User: The target is a carrier domain-containing protein from Pseudonocardiaceae, possibly just one domain of it, and the binder is a nanobody. What is the site like?

Target sequence: MPTPAFDSILLRHLRFAPDGQPLEPDASLRELGLDSMRSVELLFDLEDHYQVTLDEEALNAATFATPRSLYDAVLRAGGSESGALAS

Starting nanobody: QVQLQESGGGLVQAGGSLRLSCAASGRIDPNDAMGWFRQAPGKEREFVAAILHNGGFTNYADSVKGRFTISRDNAKNTVYLQMNSLKPEDTAVYYCAARDRGTYLSQAKYWGQGTQVTVSS

Co-folded model of the target and the binder:
């Protein structure tokens, strides 16, 4: 389940994110305005914040499909909220 | 210091192919990002392609997906852009960029001088 800290990073990269409303974990990120350049920049922010590197198996279209799938990829790479840098 | 030098631009007919090279002098972290941007006359510079994680992740602008391929040769400290099925709309100056940590590729510290690609009909 994505956390508020994760969602705040993600929201910086969504063109059409809901104002003042929680981000649905299974919402389509493409429909919320995540394009190819924004995906690269989001990856930078997540890897810096959680101090992880997503590998080739994690870096695919399915991973970037929803907040849940992307958050799960961060966790599988060894990220945790307790080990994350303050953003 | 990192210096980037693009090469391989030129004049080509529509449907043709070109391969751009970006040679880096100095040290670049192979897990960090390098990429290509382009700027047509009278337009804003736009993203074309990025490569990071020692070549394990590539990403492309929608307008070039399926036609362009970014790659890197870490032994030569060089990034390539293979451009196939070229269209007149691809005419632009192509710039190589290298990210340093803490910035986005679009705001990269290191940029090349650019190489002209002209696609005639």
């Amino acid at each position: 389940m994505p956390t508020p800290a994760f969602d705040s990073i993600l929201l910086r990269h969504l063109r059409f994110a809901p104002d003042g409303q929680p981000l649905e974990p299974d919402a389509s990120l493409r429909e919320l305005g995540l394009d190819s350049m924004r995906s690269v920049e989001l990856l930078f922010d997540l890897e810096d914040h959680y101090q992880v590197t997503l590998d080739e198996e994690a870096l695919n279209a399915a991973t970037f499909a929803t907040p849940r799938s992307l958050y799960d990829a961060v966790l599988r790479a060894g990220g945790s909220e307790s080990g994350a840098l303050a953003s | 210091q990192v210096q980037l030098q693009e090469s391989g631009g030129g004049l080509v007919q529509a449907g043709g192919s070109l391969r751009l090279s970006c040679a880096a002098s100095g040290r670049i972290d192979p897990n960090d990002a390098m990429g290509w941007f382009r700027q047509a006359p009278g337009k804003e510079r736009e993203f074309v392609a990025a490569i990071l994680h020692n070549g394990g992740f590539t990403n492309y602008a929608d307008s070039v997906k399926g036609r362009f391929t970014i790659s890197r040769d870490n032994a030569k400290n060089t990034v390539y852009l293979q451009m196939n099925s070229l269209k007149p709309e691809d005419t632009a100056v192509y710039y190589c960029a290298a990210r340093d940590r803490g910035t986005y590729l679009s705001q990269a510290k290191y940029w090349g001088q650019g190489t002209q690609v002209t696609v005639s009909s």

Expert: It spans helices and an adjoining loop, mixing hydrophobic target residues such as V40, L43 and F44 with acidic ones such as E41, D48 and D55. All structures and binding changes here are computed predictions, not laboratory measurements. Numbering runs sequentially along each chain rather than following an antibody scheme.

User: The first step is L to N at position 52, in the nanobody's CDR2. What happens?

Expert: Predicted binding stays about the same. Neither the starting design nor this more polar variant settles reliably on the target, so the start remains the working design.

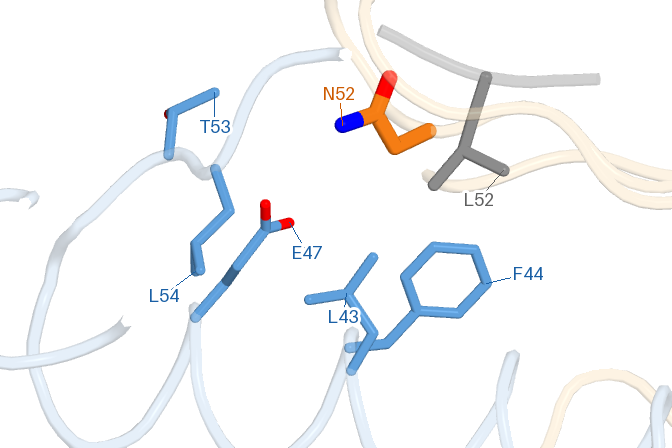
L to N at position 52 with target L43, F44, E47 and L54, showing the old side chain in gray, the new in orange and target residues in blue. These views use one predicted model apiece and draw its polar contacts as dashes; the text counts only contacts that most of the models share.

User: And N to I at position 31, in CDR1?

Expert: This is predicted to diminish binding. An amide becomes a branched hydrocarbon, but there are no dependable contacts to explain the loss.

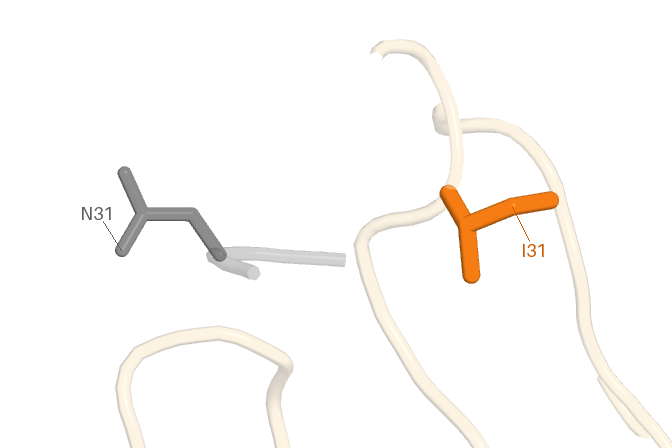
N to I at position 31, with the old binder overlaid on the new pose and no target residue nearby.

User: What about R to P at position 101, in CDR3?

Expert: Binding is predicted to hold level, so the substitution is set aside. Proline removes a charge and restricts the backbone, yet the nanobody's placement stays uncertain.

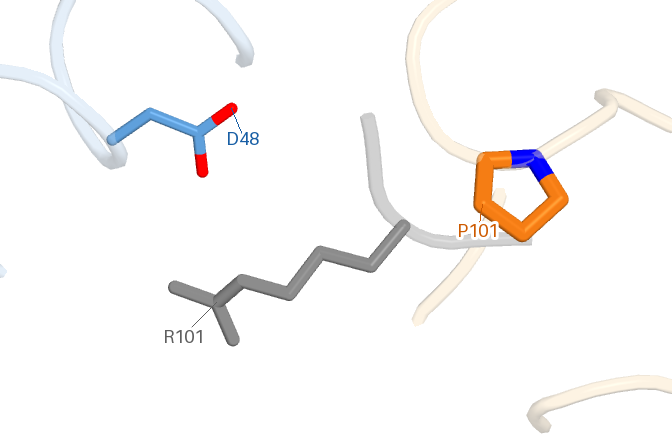
R to P at position 101, with target D48.

User: H to L at position 53, in CDR2?

Expert: Leucine is predicted to diminish binding. It lacks histidine's hydrogen-bonding ring, although neither version docks clearly enough to identify a lost partner.

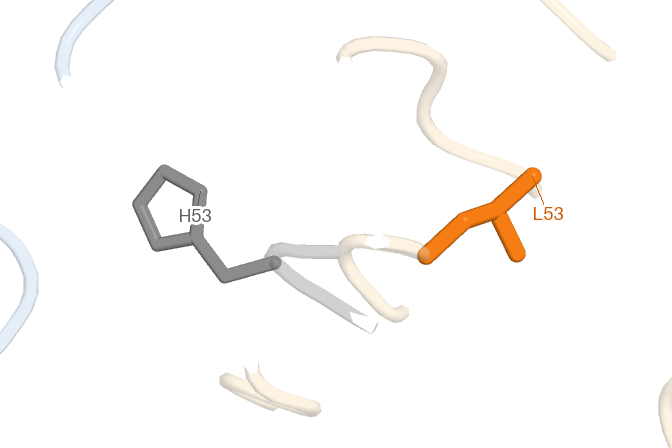
H to L at position 53, with the old binder overlaid on the new pose and no target residue in range.

User: How does R to L at position 99, in CDR3, fare?

Expert: It is predicted to diminish binding. Giving up a positive charge may be costly against an acidic site, but the geometry is unresolved both before and after.

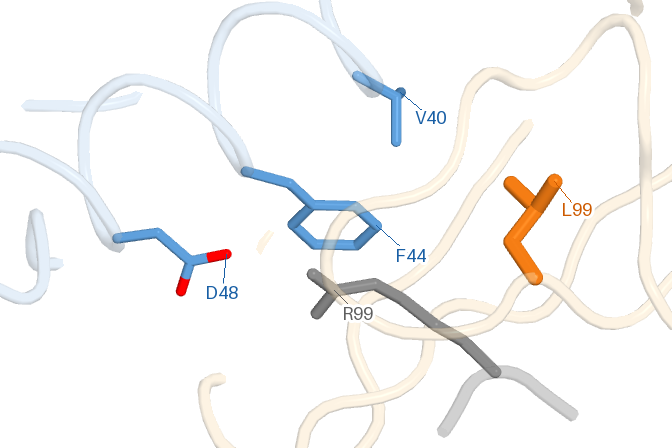
R to L at position 99, with target V40, F44 and D48.

User: Suppose a step combines L to K at position 52, R to Y at positions 99 and 101, and L to G at position 105.

Expert: Together they are predicted to diminish binding. No trustworthy arrangement emerges, and no single substitution can be blamed. The start is still the working design.

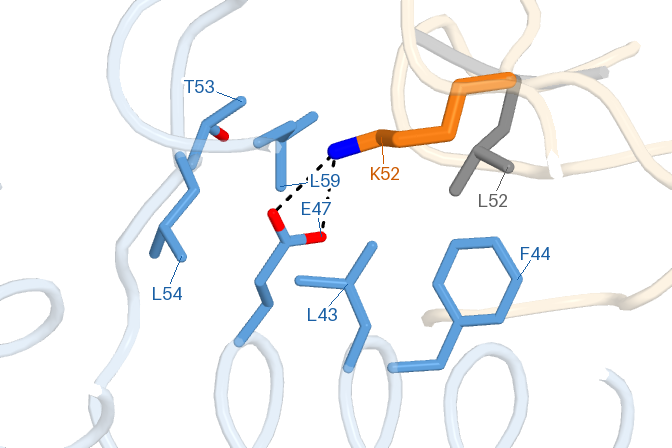
L to K at position 52, with target L43, F44, E47 and L54.

User: What about P to S at position 30, M to F at position 34, L to N at position 52 and R to P at position 101?

Expert: This set is predicted to boost binding, and all four enter the working design. The nanobody now takes a defined position, with its N52 grazing target F44 and L54, and its P101 grazing target D48. In CDR1, S30 and F34 make no lasting contact.

The substitutions at 52 and 101 each change little alone, so the gain may come from their pairing, the CDR1 changes or both, perhaps through loop shape.

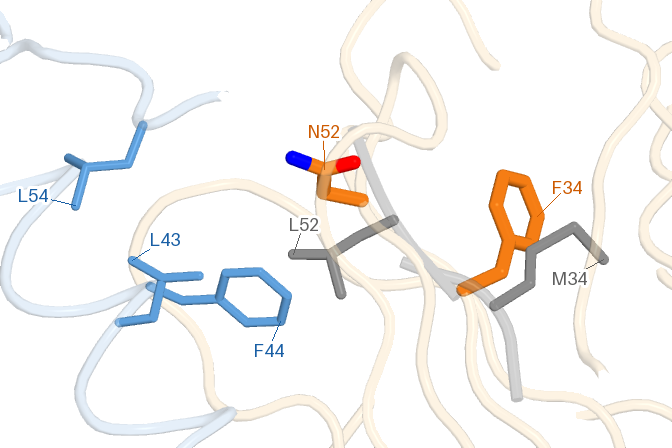
L to N at position 52 and M to F at position 34, with target L43, F44 and L54.

User: From there, G to K at position 56, F to Y at position 57, R to I at position 99 and Y to F at position 104?

Expert: These are predicted to diminish binding sharply. In the working design, G56 forms a backbone-to-backbone hydrogen bond with target E56, and F57 nestles against target V40, L43, L59 and F64. Binder R99 lies on target F44 and forms a salt bridge with target D48, while binder Y104 rests against target H13 and E41.

The variant has no reliable placement. Isoleucine cannot make that salt bridge, and tyrosine brings a hydroxyl to a hydrophobic patch, so either could contribute.

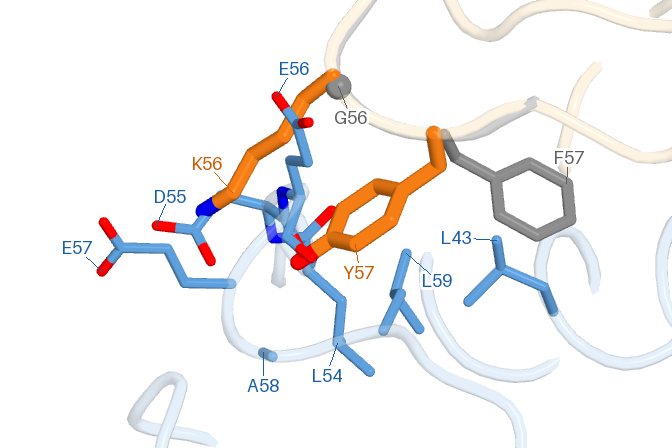
F to Y at position 57 and G to K at position 56, overlaid on the earlier pose with target L43, E56 and L59.

User: L to F at position 105, in CDR3?

Expert: It is predicted to diminish binding greatly. The backbone of binder L105 hydrogen-bonds to target E41, and with phenylalanine the docking becomes uncertain. The larger, rigid ring may not fit where that backbone needs to sit.

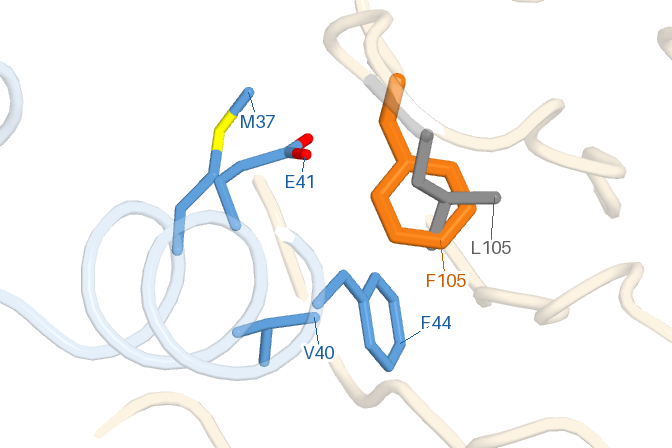
L to F at position 105, with target M37, V40, E41 and F44.

User: D to S at position 32, G to K at position 56, Y to T at position 104 and S to Q at position 106?

Expert: The combination is predicted to diminish binding severely, leaving no well-defined complex. Binder D32 has no steady partner to lose, but G56 bonds to target E56, Y104 leans on target H13 and E41, and S106 holds target E41 through backbone and side chain. Disturbing that grip on E41 is one possible cause.

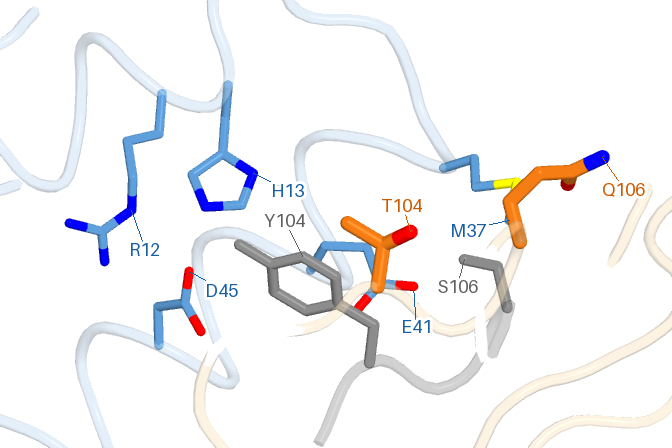
Y to T at position 104 and S to Q at position 106, with target H13, M37 and E41.

User: A to Y at position 33, F to M at position 57, R to Y at position 99 and Y to N at position 104?

Expert: This step is predicted to diminish binding steeply. Binder A33 sits against target F44, where tyrosine may be too bulky. The binder's F57 and Y104 rings and R99 charge also disappear, and the variant cannot be placed dependably, so the causes remain entangled.

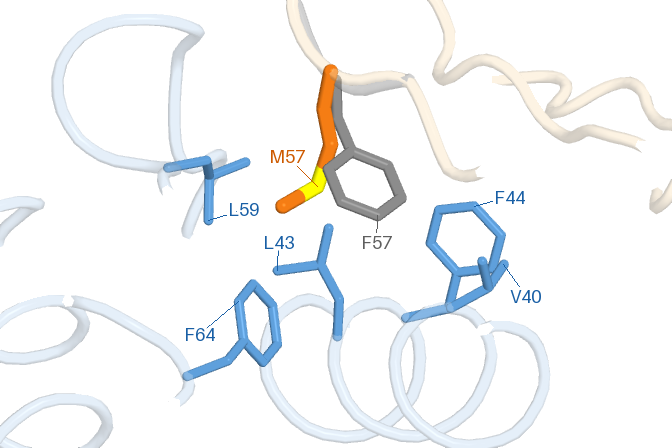
F to M at position 57, overlaid on the earlier pose with target V40, L43, L59 and F64.

User: And A to G at position 33 alone?

Expert: Glycine is predicted to boost binding greatly and joins the working design. Alanine's methyl group presses on target F44, whereas glycine only brushes it. Removing the methyl may let the surrounding loops settle closer. Consistent with that, binder N52 now hydrogen-bonds to target E47 and the target's L54 backbone, and binder L105 rests on F44.

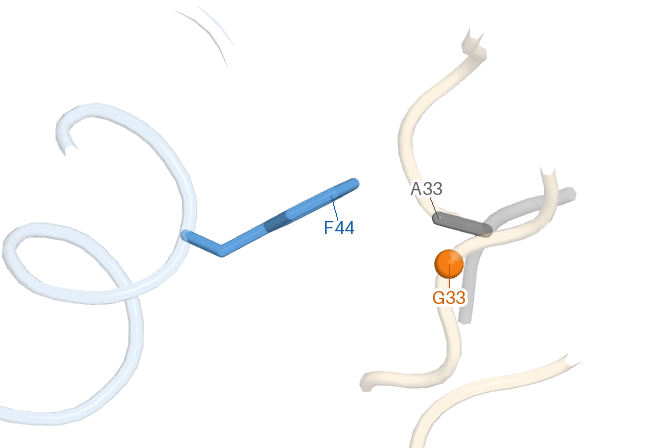
A to G at position 33, with target F44.

User: I to T at position 28, in CDR1?

Expert: That is predicted to diminish binding. Neither residue steadily touches the target, and binder N59 even gains a hydrogen bond to target S39, so the contacts do not explain the loss.

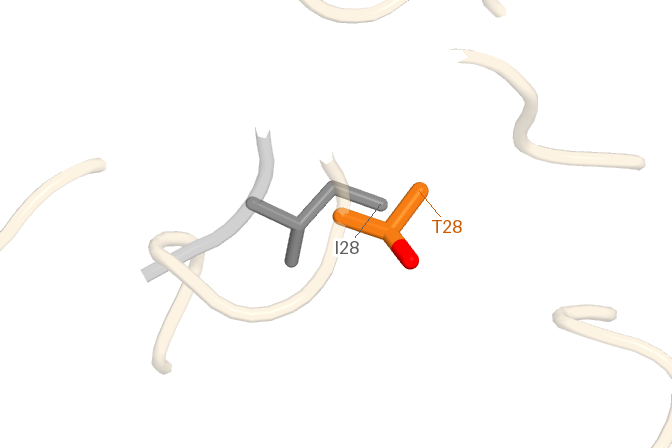
I to T at position 28, with no target residue close enough to draw.

User: What does N to I at position 31 do in this background?

Expert: Here it is predicted to diminish binding strongly. Binder N31 skims target Q51, while isoleucine has no stable contact. Binder D32 also ends up near target D48, suggesting repulsion between negative charges.

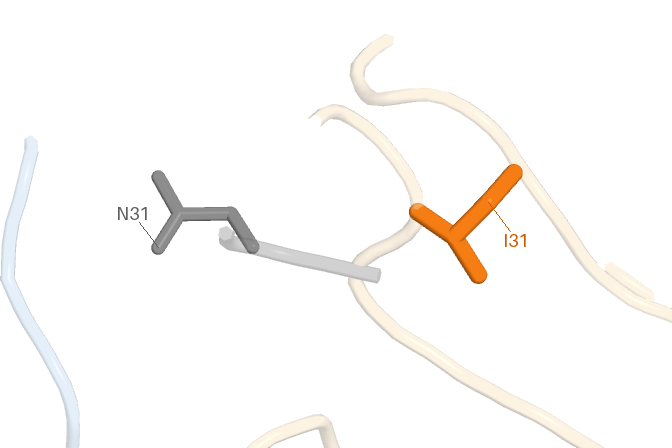
N to I at position 31, with the old binder overlaid on the new pose and no target residue nearby.

User: F to L at position 57, in CDR2?

Expert: Leucine is predicted to diminish binding sharply, and the binding orientation becomes unclear. Phenylalanine spans target V40, L43, L59 and F64. Since leucine is also hydrophobic, this isolated substitution suggests that the patch needs the ring's size and shape.

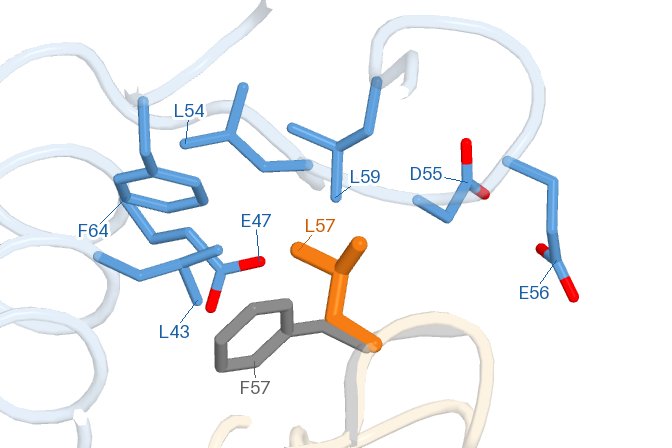
F to L at position 57, overlaid on the earlier pose with target L43, L54, L59 and F64.

User: G to L at position 33, H to R at position 53, N to Y at position 54 and G to A at position 56?

Expert: They are predicted to diminish binding heavily, with no convincing fit remaining. Beforehand, binder H53 lies against target T53 and hydrogen-bonds to it, and binder N54 bonds to target D55. Binder G33 lightly touches target F44, as G56 does target L54, D55 and E56. Every replacement is larger, so crowding is plausible, as is the loss of hydrogen bonds.

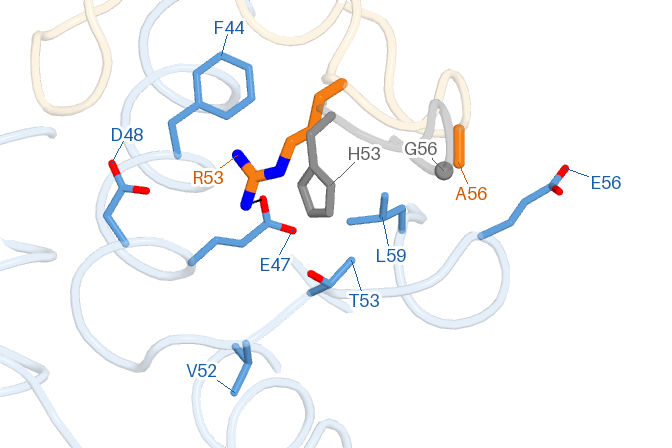
H to R at position 53 and G to A at position 56, with target E47, T53 and E56.

User: A to G at position 50, I to V at position 51, P to M at position 101 and Y to R at position 104?

Expert: Predicted binding is essentially unchanged, so none is kept. Binder position 50 loosens on target V40, and 51 still just grazes target F44. M101 meets target D48 more fully than proline does, while R104 keeps tyrosine's contact with target E41 but not H13.

Elsewhere, binder N52 gains packing against target L43, and binder N59 trades its contacts with target S36 and V40 for a hydrogen bond to S39. The gains and losses may cancel.

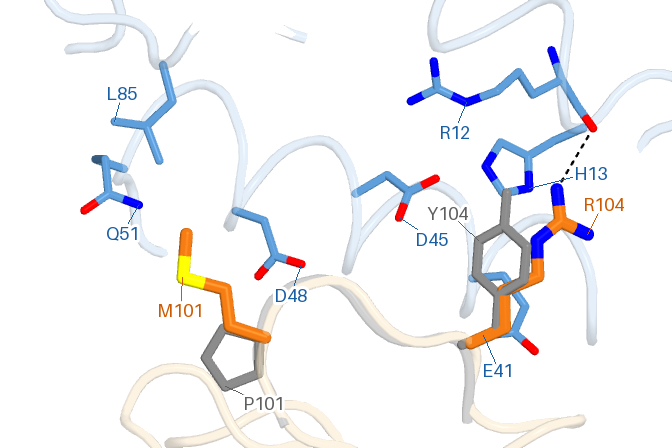
Y to R at position 104 and P to M at position 101, with target H13, E41 and D48.

User: Q to E at position 107, in CDR3?

Expert: Binding is predicted to stay much as it is, and the working design keeps glutamine. Neither side chain engages the target steadily, which may be why the added charge matters little.

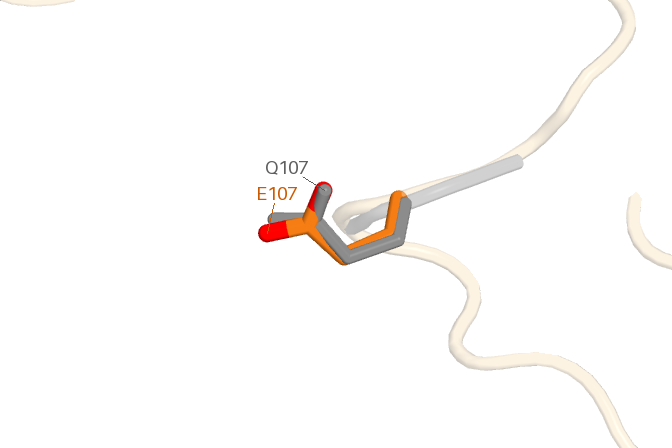
Q to E at position 107, with no target residue in range.

User: G to E at position 56, N to W at position 59, L to N at position 105 and S to F at position 106?

Expert: This group is predicted to diminish binding drastically and is not kept. In the working design, G56 borders target D55 and E56, and N59 bonds to the target's S36 backbone while touching V40. Binder L105 and S106 hold target E41, with L105 also covering F44. The variant has no dependable orientation, and charge repulsion, added bulk or lost packing could each contribute.

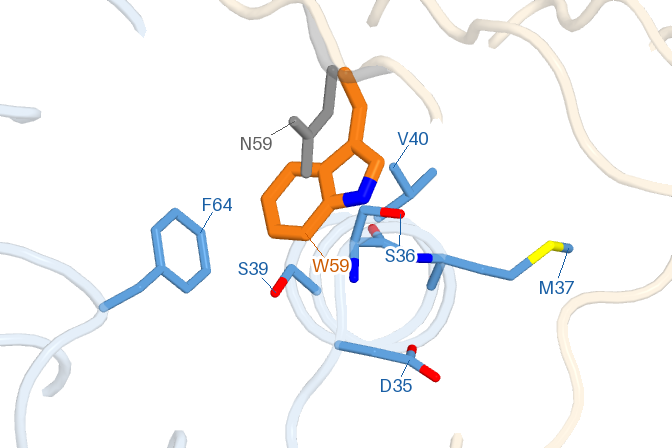
N to W at position 59, overlaid on the earlier pose with target S36, S39 and V40.

User: Which design is best overall?

Expert: It carries P to S at position 30, A to G at position 33, M to F at position 34, L to N at position 52 and R to P at position 101. Together these are predicted to boost binding greatly over the start, with moderate confidence in the modelled interface.

Final nanobody: QVQLQESGGGLVQAGGSLRLSCAASGRIDSNDGFGWFRQAPGKEREFVAAINHNGGFTNYADSVKGRFTISRDNAKNTVYLQMNSLKPEDTAVYYCAARDPGTYLSQAKYWGQGTQVTVSS

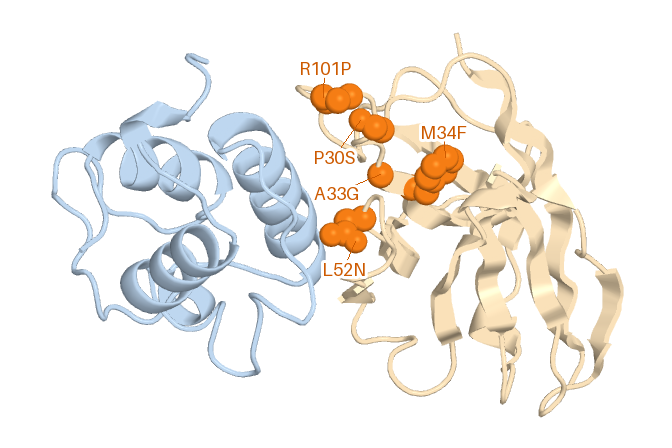
The whole final complex, with the target pale blue, the binder pale orange and side chains that differ from the start as orange spheres.

User: What does this target want from a binder?

Expert: The predictions favor phenylalanine at binder position 57 on the target's V40, L43, L59 and F64 patch, with framework F37 and F47 against target M37. Around target F44 they favor glycine at 33, leucine at 105 and arginine at 99, which also pairs with target D48.

Hydrogen bonds complete the modelled interface. Binder N52, H53 and N54 meet target E47, T53 and D55, binder N59 meets the target's S36 backbone, and binder S106 and the L105 backbone hold target E41.

The predictions argue against leucine at 57, phenylalanine at 105, isoleucine at 31 and threonine at 28. Added bulk at 33, 56 and 106 also looks best avoided, although that evidence comes mostly from combined substitutions.